# A nanobody against bacterial acyl carrier protein

How do you grip a surface that is both acidic and greasy? This mostly helical site on bacterial acyl carrier protein mixes carboxylates with hydrophobic side chains, and burying the grease risks stripping water from the charges. All structures and binding outcomes here are computed, not measured.

Target: MSTFDKVKEVIVDKLGVEEDKIETSSSFVDDLGADSLDTVELIMQLEEEFGIEIPDESAEKMTTVQQAVDYIEENQ

Starting nanobody: QVQLQESGGGLVQPGGSLRLSCAASGRIPSDELMSWFRQAPGKEREFVAVATSRRDRRFYADSVQGRFTVSRDDAKNTVYLQMNSLKPEDTAVYYCAIGDFRESLRDYDYWGQGTQVTVSA

In silico complex, binder last:
């Protein structure tokens, strides 16, 4: 599975949005409806799923799905 | 089954400090999140802080950032909430809760009974 496919599965699991509503340009807060607790859960699940660390500074810059995918691919 | 007991609440003046404790007993998941929520009269329960066991990560609601500190003592299965610079708006019943980040945390599996914090002149 691609990085995007795995990230999409995490988003579906944590936010409960339909898979076909998730695009690489989607904003977690503005488009997918994440609140602050959702964001914490997303960051932590991404760290576990990919075996990486996401510092707070990097997490603040990850406002879209593509940004999360890019970070993960750069830090594996 | 996990049981949670909060303690340390009380009456305090604005600008004061309190330290809450939440002791957990029973079998606790190894990758659990131990969280603090609060509920003021007539308001919905809101997230305050969370501490993880595995990576020692800590997150805070914006309203308490810089004033509250969450910490854990895994040997005692206890989470603490140090509350400094308290404001009347912090008046609420404070609850601790345990969840697992691999599952949805909207409905935490285990909740304490709460401890009252009252901040008034």
């Amino acid at each position: 599975m691609s990085t995007f496919d795995k990230v999409k599965e995490v988003i579906v699991d944590k936010l409960g949005v339909e898979e076909d509503k998730i695009e690489t340009s989607s904003s977690f807060v503005d488009d997918l409806g994440a609140d602050s607790l959702d964001t914490v859960e997303l960051i932590m699940q991404l760290e576990e799923e990919f075996g990486i660390e996401i510092p707070d500074e990097s997490a603040e810059k990850m406002t879209t799905v593509q940004q999360a995918v890019d970070y993960i691919e750069e830090n594996q | 089954q996990v049981q949670l007991q909060e303690s340390g609440g009380g009456l305090v003046q604005p600008g004061g400090s309190l330290r809450l404790s939440c002791a957990a007993s029973g079998r606790i998941p190894s990758d659990e999140l131990m969280s603090w929520f609060r509920q003021a009269p007539g308001k919905e329960r809101e997230f305050v802080a969370v501490a993880t066991s595995r990576r020692d990560r800590r997150f805070y609601a914006d309203s308490v950032q810089g004033r509250f500190t969450v910490s854990r003592d895994d040997a005692k299965n206890t989470v603490y909430l140090q509350m400094n610079s308290l404001k009347p708006e912090d008046t609420a019943v404070y609850y601790c809760a345990i969840g697992d980040f691999r599952e949805s945390l909207r409905d935490y599996d285990y909740w304490g009974q709460g401890t009252q914090v009252t901040v008034s002149a």

Numbering is sequential along each chain, not by an antibody scheme. Mutations are always in the nanobody, and each variant is built from and compared with the running best.

## The three binding loops

Q: The start has no reliable pose, so CDR1 Leu33 and CDR3 Phe101 have no assignable partners. Would dropping L33I+F101V mean missing a better predicted binder?

A: No, it is predicted to bind about the same. The pose stays unresolved, and we keep the start.

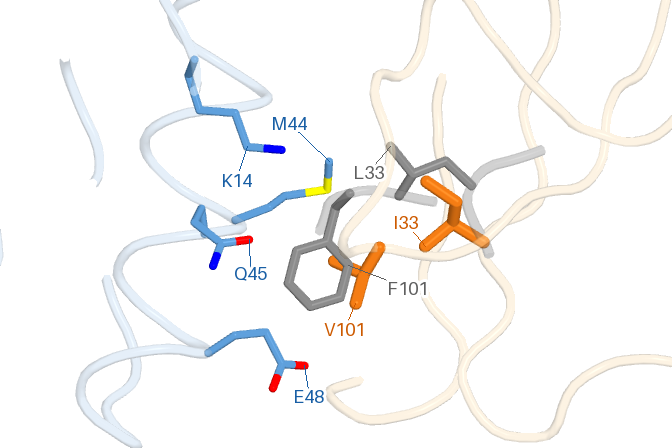
L33I+F101V near target Lys14, Met44, Gln45 and Glu48, with old side chains gray, new ones orange and target residues blue. These views use one predicted model apiece and draw its polar contacts as dashes; only those that persist from model to model count as bonds in the text.

Q: CDR2 Arg57 and CDR3 Arg106 are likewise unplaced. Is predicted binding lower or higher after R57Y+R106Y?

A: Lower. Shedding positive charge may hurt against an acidic target, but there is no trustworthy pose to check.

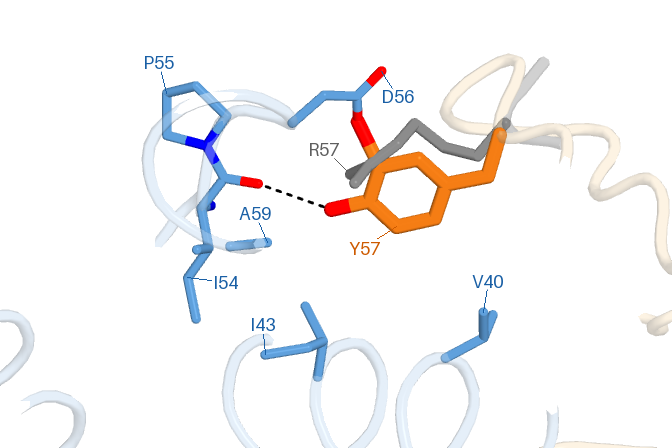
R57Y near target Val40, Ile43 and Asp56, with the old binder laid onto the new pose.

Q: Leu33 and CDR2 Thr52 have no known contacts either. Does L33V+T52A raise predicted binding?

A: It does, giving a new running best with a defined pose. Ala52 grazes target Met44, while Val33 has no lasting partner. Smaller side chains may let the helix approach, though neither gets sole credit.

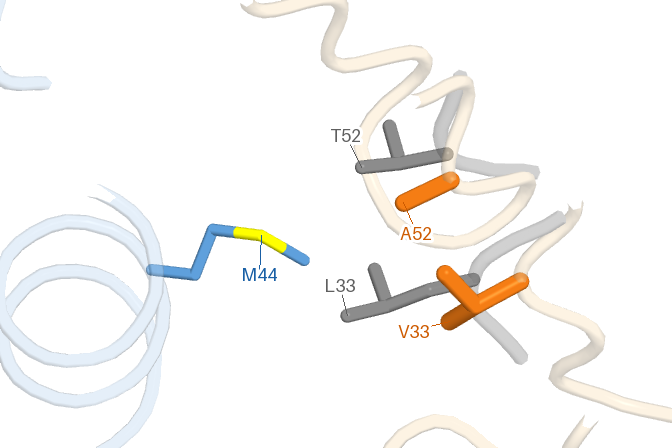
L33V+T52A beside target Met44.

## CDR3 and the target's Asp35–Glu41 stretch

Q: Ser104 skims target Glu41. Leu105 lies against target Leu37 and Glu41, hydrogen-bonding to the latter through its backbone. Arg106 touches target Leu37 and forms salt bridges with Asp35 and Asp38. True or false: S104M+L105N+R106M weakens predicted binding.

A: True, and the pose becomes uncertain. Leaving that acidic pair without a cation is one plausible cause.

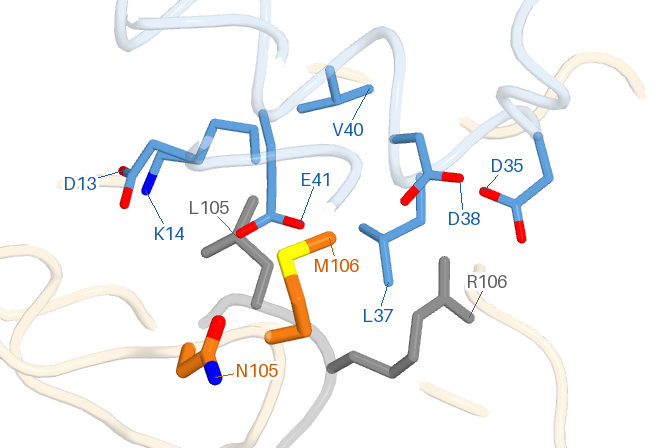
L105N and R106M near target Asp35, Leu37, Asp38 and Glu41, with the variant laid onto the earlier pose.

Q: Val33 is unengaged, and Leu105 rests on target Leu37 and Glu41. Could you tell me whether V33L+L105R improves predicted affinity?

A: No, it holds steady, and the running best stays. Leu33 reaches target Met44, and Arg105 pairs with target Asp35 and Asp38 while touching Leu37. Binder Arg57 and Arg106 lose some packing, perhaps offsetting the gains.

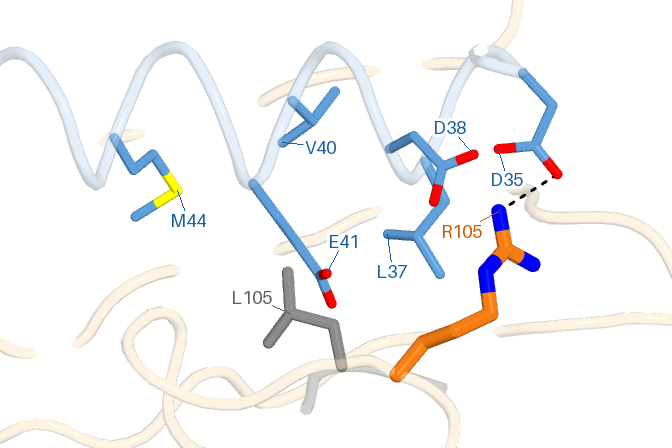
L105R near target Asp35, Leu37, Asp38 and Glu41.

## CDR2 and neighboring positions

Q: Arg57 lies against target Glu47, forms a salt bridge with it and hydrogen-bonds to the target's Ile54 backbone. I'm tempted to skip R57Y alone. Would I miss a better predicted binder?

A: No, predicted binding declines and the pose loses definition. In this setting the salt bridge may be an anchor that neutral tyrosine cannot replace.

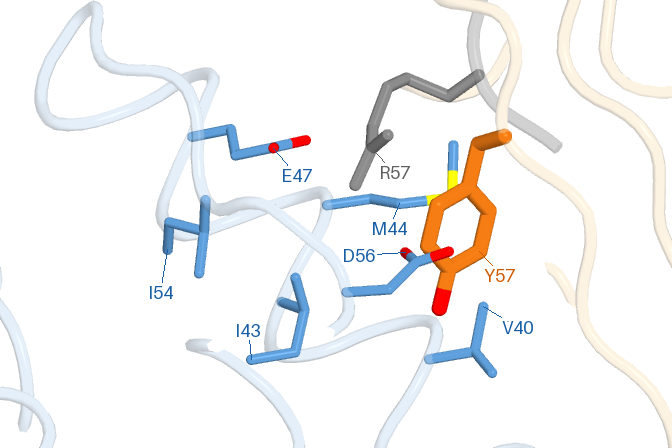
R57Y near target Ile43, Glu47, Ile54 and Asp56.

Q: Ser35 in CDR1 has no consistent target contact. Is predicted binding lower or higher after S35N?

A: Lower, with no dependable pose. The contacts offer no explanation.

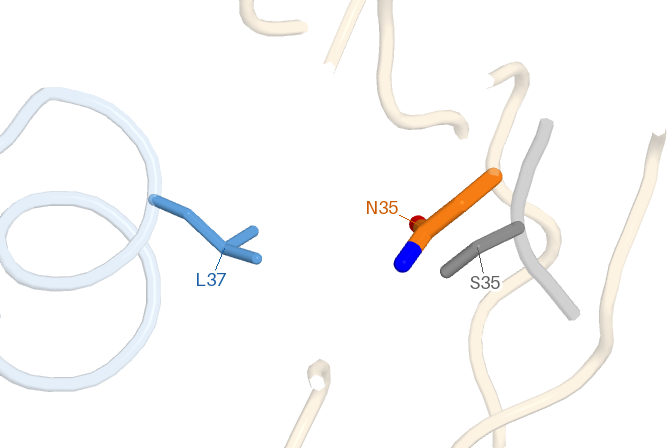
S35N near target Leu37.

Q: CDR2 Phe59 covers target Val40, Ile43 and Met44, and Leu105 still meets target Leu37 and Glu41. Say whether F59G+L105R raises predicted binding.

A: It does, and both mutations carry forward. The pose shifts, with Gly59 only brushing target Ser36 and Val40. Arg105 engages target Asp35, Asp38 and Leu37, while Arg106 lets go of Asp35 and Leu37. Binder Val33, Phe47 and Val50 gain target Met44, Ser36 and Leu37, respectively. Removing the ring may permit a closer fit, though F59G is not tested alone.

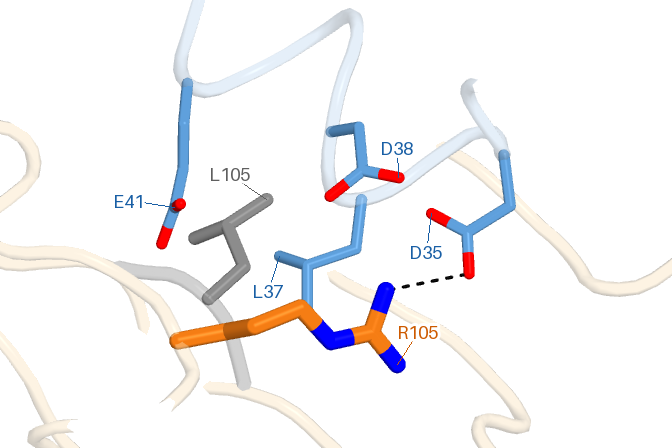
L105R near target Asp35, Leu37 and Asp38, with the old binder laid onto the new pose.

Q: Arg57 now touches target Val40 and Ile43, pairs with Glu47 and Asp56, and bonds to the Ile54 backbone. CDR3 Tyr108 hydrogen-bonds to target Glu41. True or false: R57S+Y108P weakens predicted binding.

A: True. Ser57 keeps target Val40 and hydrogen-bonds to target Asp56, but loses the rest, and Pro108 has no steady partner. Lost reach at either position could be responsible.

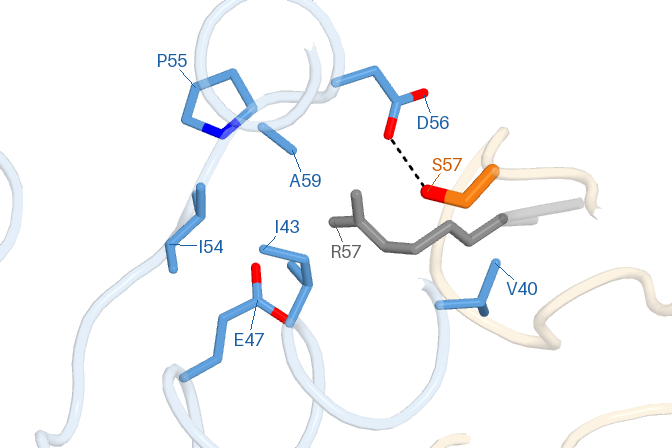
R57S near target Val40, Ile43, Glu47 and Asp56.

## Arginines around the rim

Q: Arg106 now only skirts the target from Asp13 to Gly16. Does R106Y improve predicted affinity?

A: Yes, and it joins the running best. Tyr106 makes no persistent contact, and binder Arg54 loses a salt bridge to target Glu48, so contacts do not explain the gain. Arg105 may have made this charge dispensable.

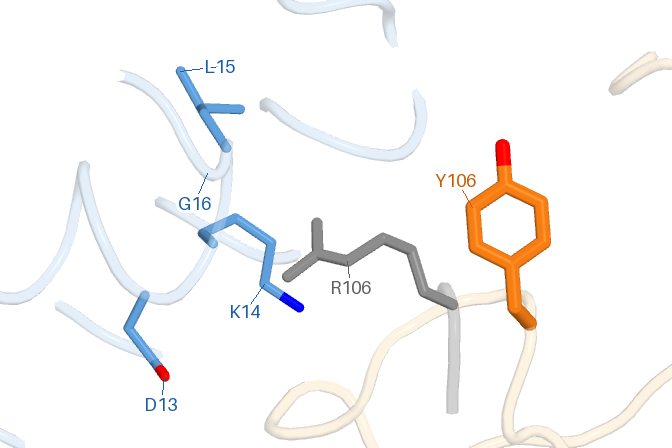
R106Y near target Asp13, Lys14, Leu15 and Gly16.

Q: Val33 touches target Met44. CDR2 Arg55 forms salt bridges with target Glu47 and Glu53, lying against the latter. Would dropping V33L+R55H cost us a better predicted binder?

A: No, predicted binding is about the same, so we leave it. Leu33 touches target Glu41 as well as Met44, while His55 only grazes its neighbors. Those salt bridges may be worth little.

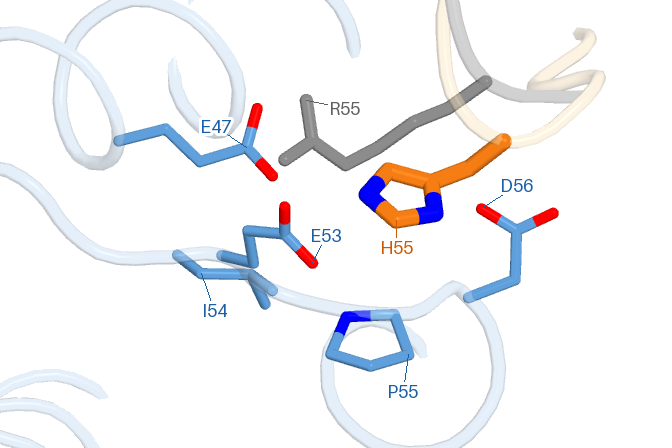
R55H near target Glu47, Glu53, Ile54 and Asp56.

Q: CDR3 Arg102 lies along target Glu48 in a salt bridge, and Tyr108 hydrogen-bonds to target Glu41. Is predicted binding lower or higher after R102Y+Y108F?

A: Much lower. Tyr102 settles on target Gln45 and Phe108 on target Leu37. Packing apparently cannot replace the charge and hydroxyl that served the glutamates, though we cannot apportion the loss.

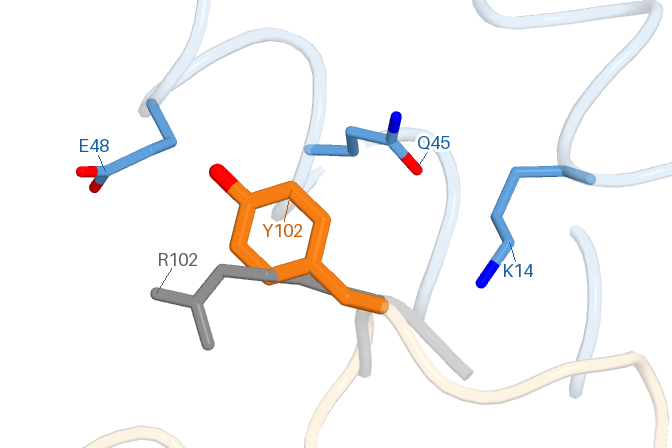
R102Y near target Lys14, Gln45 and Glu48.

Q: Arg55 still pairs with target Glu47 and Glu53. Say whether R55H alone raises predicted binding.

A: It doesn't; the prediction is flat, and the running best stands. His55 hydrogen-bonds to target Glu47 and touches Glu53, suggesting that a polar contact suffices here.

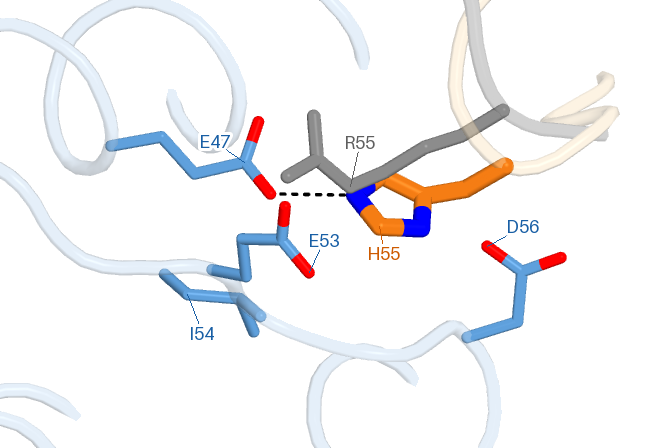
R55H near target Glu47, Glu53, Ile54 and Asp56.

Q: CDR2 Arg58 brushes target Val40, and CDR3 Asp109 has no regular partner. True or false: R58K+D109Q weakens predicted binding.

A: False, predicted binding strengthens, and we keep both. Their contacts are unchanged, and binder Asp31 even nears the like-charged target Glu48. Removing a negative charge may ease overall repulsion, but the contacts don't account for the gain.

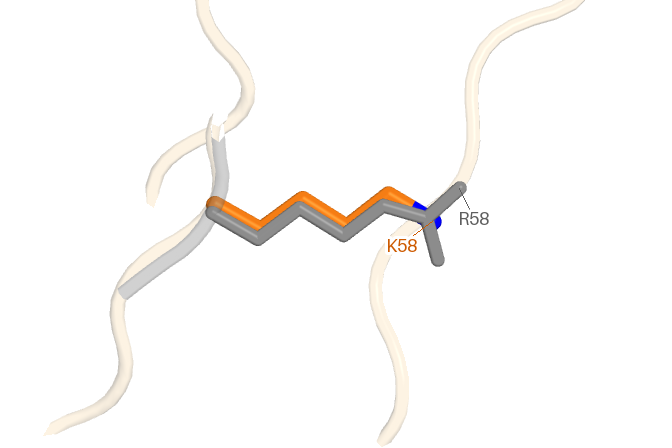
R58K, with no target residue close enough to be drawn.

## The face around target Met44

Q: Gly59 lightly touches target Ser36 and Val40. Could you tell me whether G59R improves predicted affinity?

A: No, it drops sharply. Arg59 pairs with target Glu41 and touches Met44, but binder Val33 loses target Glu41 and binder Val50 loses target Val40. Bulk here probably disrupts the close fit.

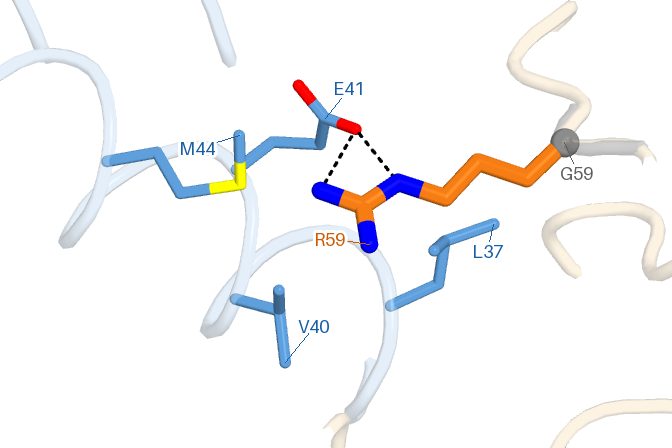
G59R near target Val40, Glu41 and Met44, with the old binder laid onto the new pose.

Q: Ser35 grazes target Leu37. Phe101 spans target Glu41, Met44, Gln45 and Glu48, its backbone bonded to target Lys14. Would skipping S35A+F101A mean missing a better predicted binder?

A: No, predicted binding falls steeply. Ala35 has no steady partner, and Ala101 keeps only target Lys14 and Met44. The missing ring is the likelier cause, though it is not isolated.

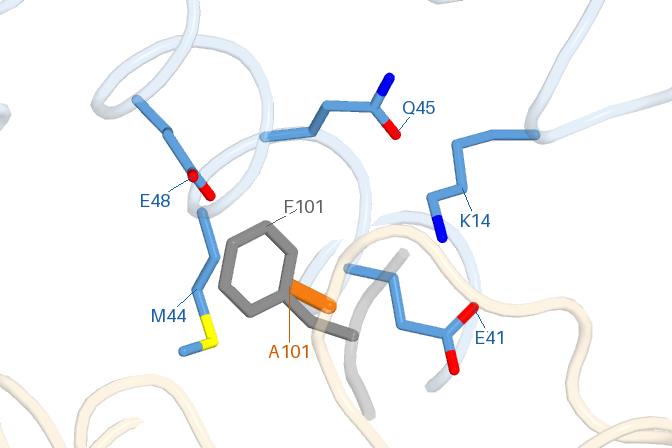
F101A near target Lys14, Glu41, Met44, Gln45 and Glu48.

Q: CDR1 Asp31 sits near target Glu48, Val33 meets target Glu41 and Met44, and Arg102 pairs with target Glu48. Is predicted binding lower or higher after D31W+V33K+R102L?

A: Far lower, with no credible pose. Putting a charge against methionine and deleting a salt bridge may outweigh any relief from repulsion.

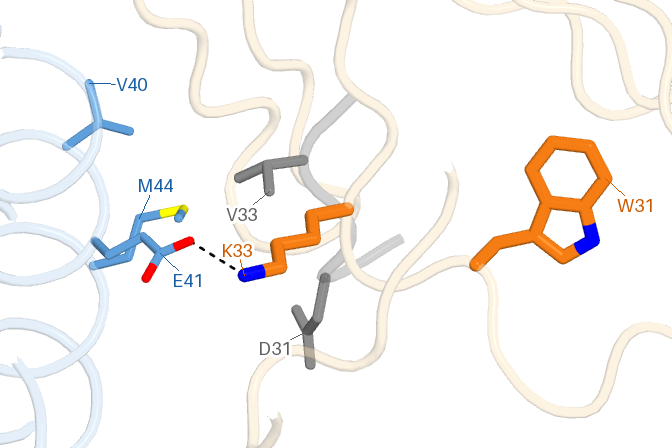
D31W and V33K near target Val40, Glu41 and Met44.

Q: Arg55 pairs with target Glu47 and Glu53. Arg57 engages target Val40, Glu47, Asp56 and the Ile54 backbone. CDR3 Asp100 skims target Glu41. Does R55H+R57Y+D100H raise predicted binding?

A: It does, and all three carry forward. Tyr57 spreads over target Val40, Ile43, Met44 and Asp56, hydrogen-bonding to Glu47 and the Ile54 backbone. His55 bonds to target Glu47 and touches Ile54, while His100 merely skims target Glu41. Binder Arg102 gains target Gln45 and Glu49, and Asp31's repulsive contact disappears.

Tyrosine at 57 fared poorly earlier, but may now fill space vacated by Phe59. Removing Asp100's charge could also help, and the credit cannot be divided.

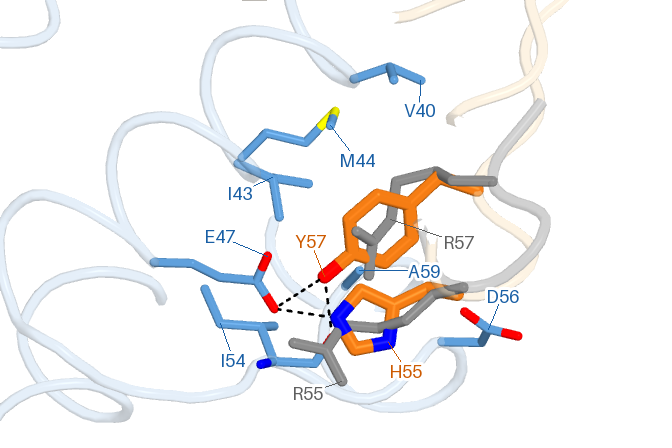
R55H and R57Y near target Val40, Ile43, Met44, Glu47 and Ile54.

Q: Gly59 sits just off target Ser36 and Val40, and Phe101 still covers the target helix around Met44. True or false: G59Y+F101G weakens predicted binding.

A: True, severely, and the pose becomes unreliable. Crowding at 59 and lost packing at 101 would both fit the earlier results in this pose.

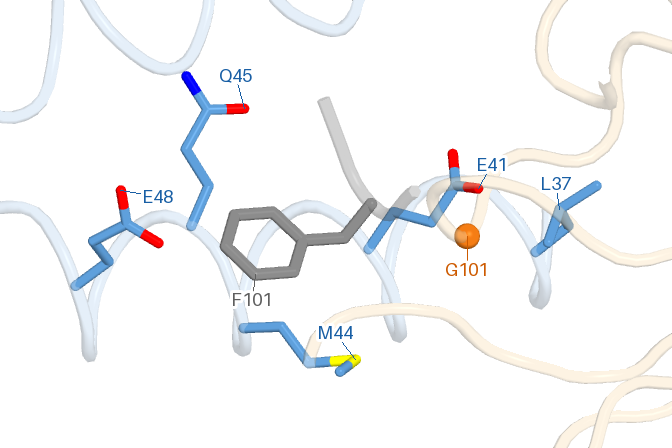
F101G near target Glu41, Met44, Gln45 and Glu48, with the variant laid onto the earlier pose.

## What the target wants

The overall best is the design that takes on R55H+R57Y+D100H. It has a confidently modelled interface and is predicted to bind far better than the start.

Final nanobody: QVQLQESGGGLVQPGGSLRLSCAASGRIPSDEVMSWFRQAPGKEREFVAVAASRHDYKGYADSVQGRFTVSRDDAKNTVYLQMNSLKPEDTAVYYCAIGHFRESRYDYQYWGQGTQVTVSA

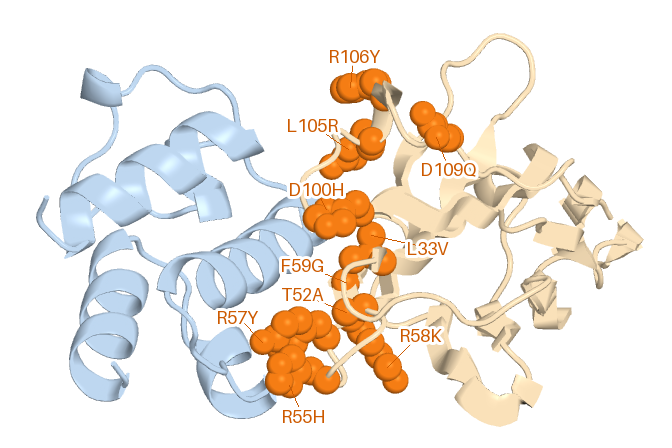
The whole final complex, with the target pale blue, the binder pale orange and side chains that differ from the start as orange spheres.

The predictions favor a close hydrophobic fit over target Leu37, Val40, Ile43 and Met44. The binder supplies compact Val33, Val50 and Ala52 alongside aromatic Phe47 and Phe101, with Tyr57 suited to the later setting where Gly59 leaves room.

Around that center, they favor well-placed partners for the acids: Arg105 for target Asp35 and Asp38, Arg102 for target Glu48 and Glu49, Arg54 for target Glu47, and Tyr108's hydroxyl for target Glu41. Position 55 accepts arginine or histidine.

They argue against bulk at 59, asparagine at 35, and combinations that shrink Phe101 or remove Arg102. Trimming binder acids may help, but a new salt bridge appears to be a poor trade if it disturbs the central packing.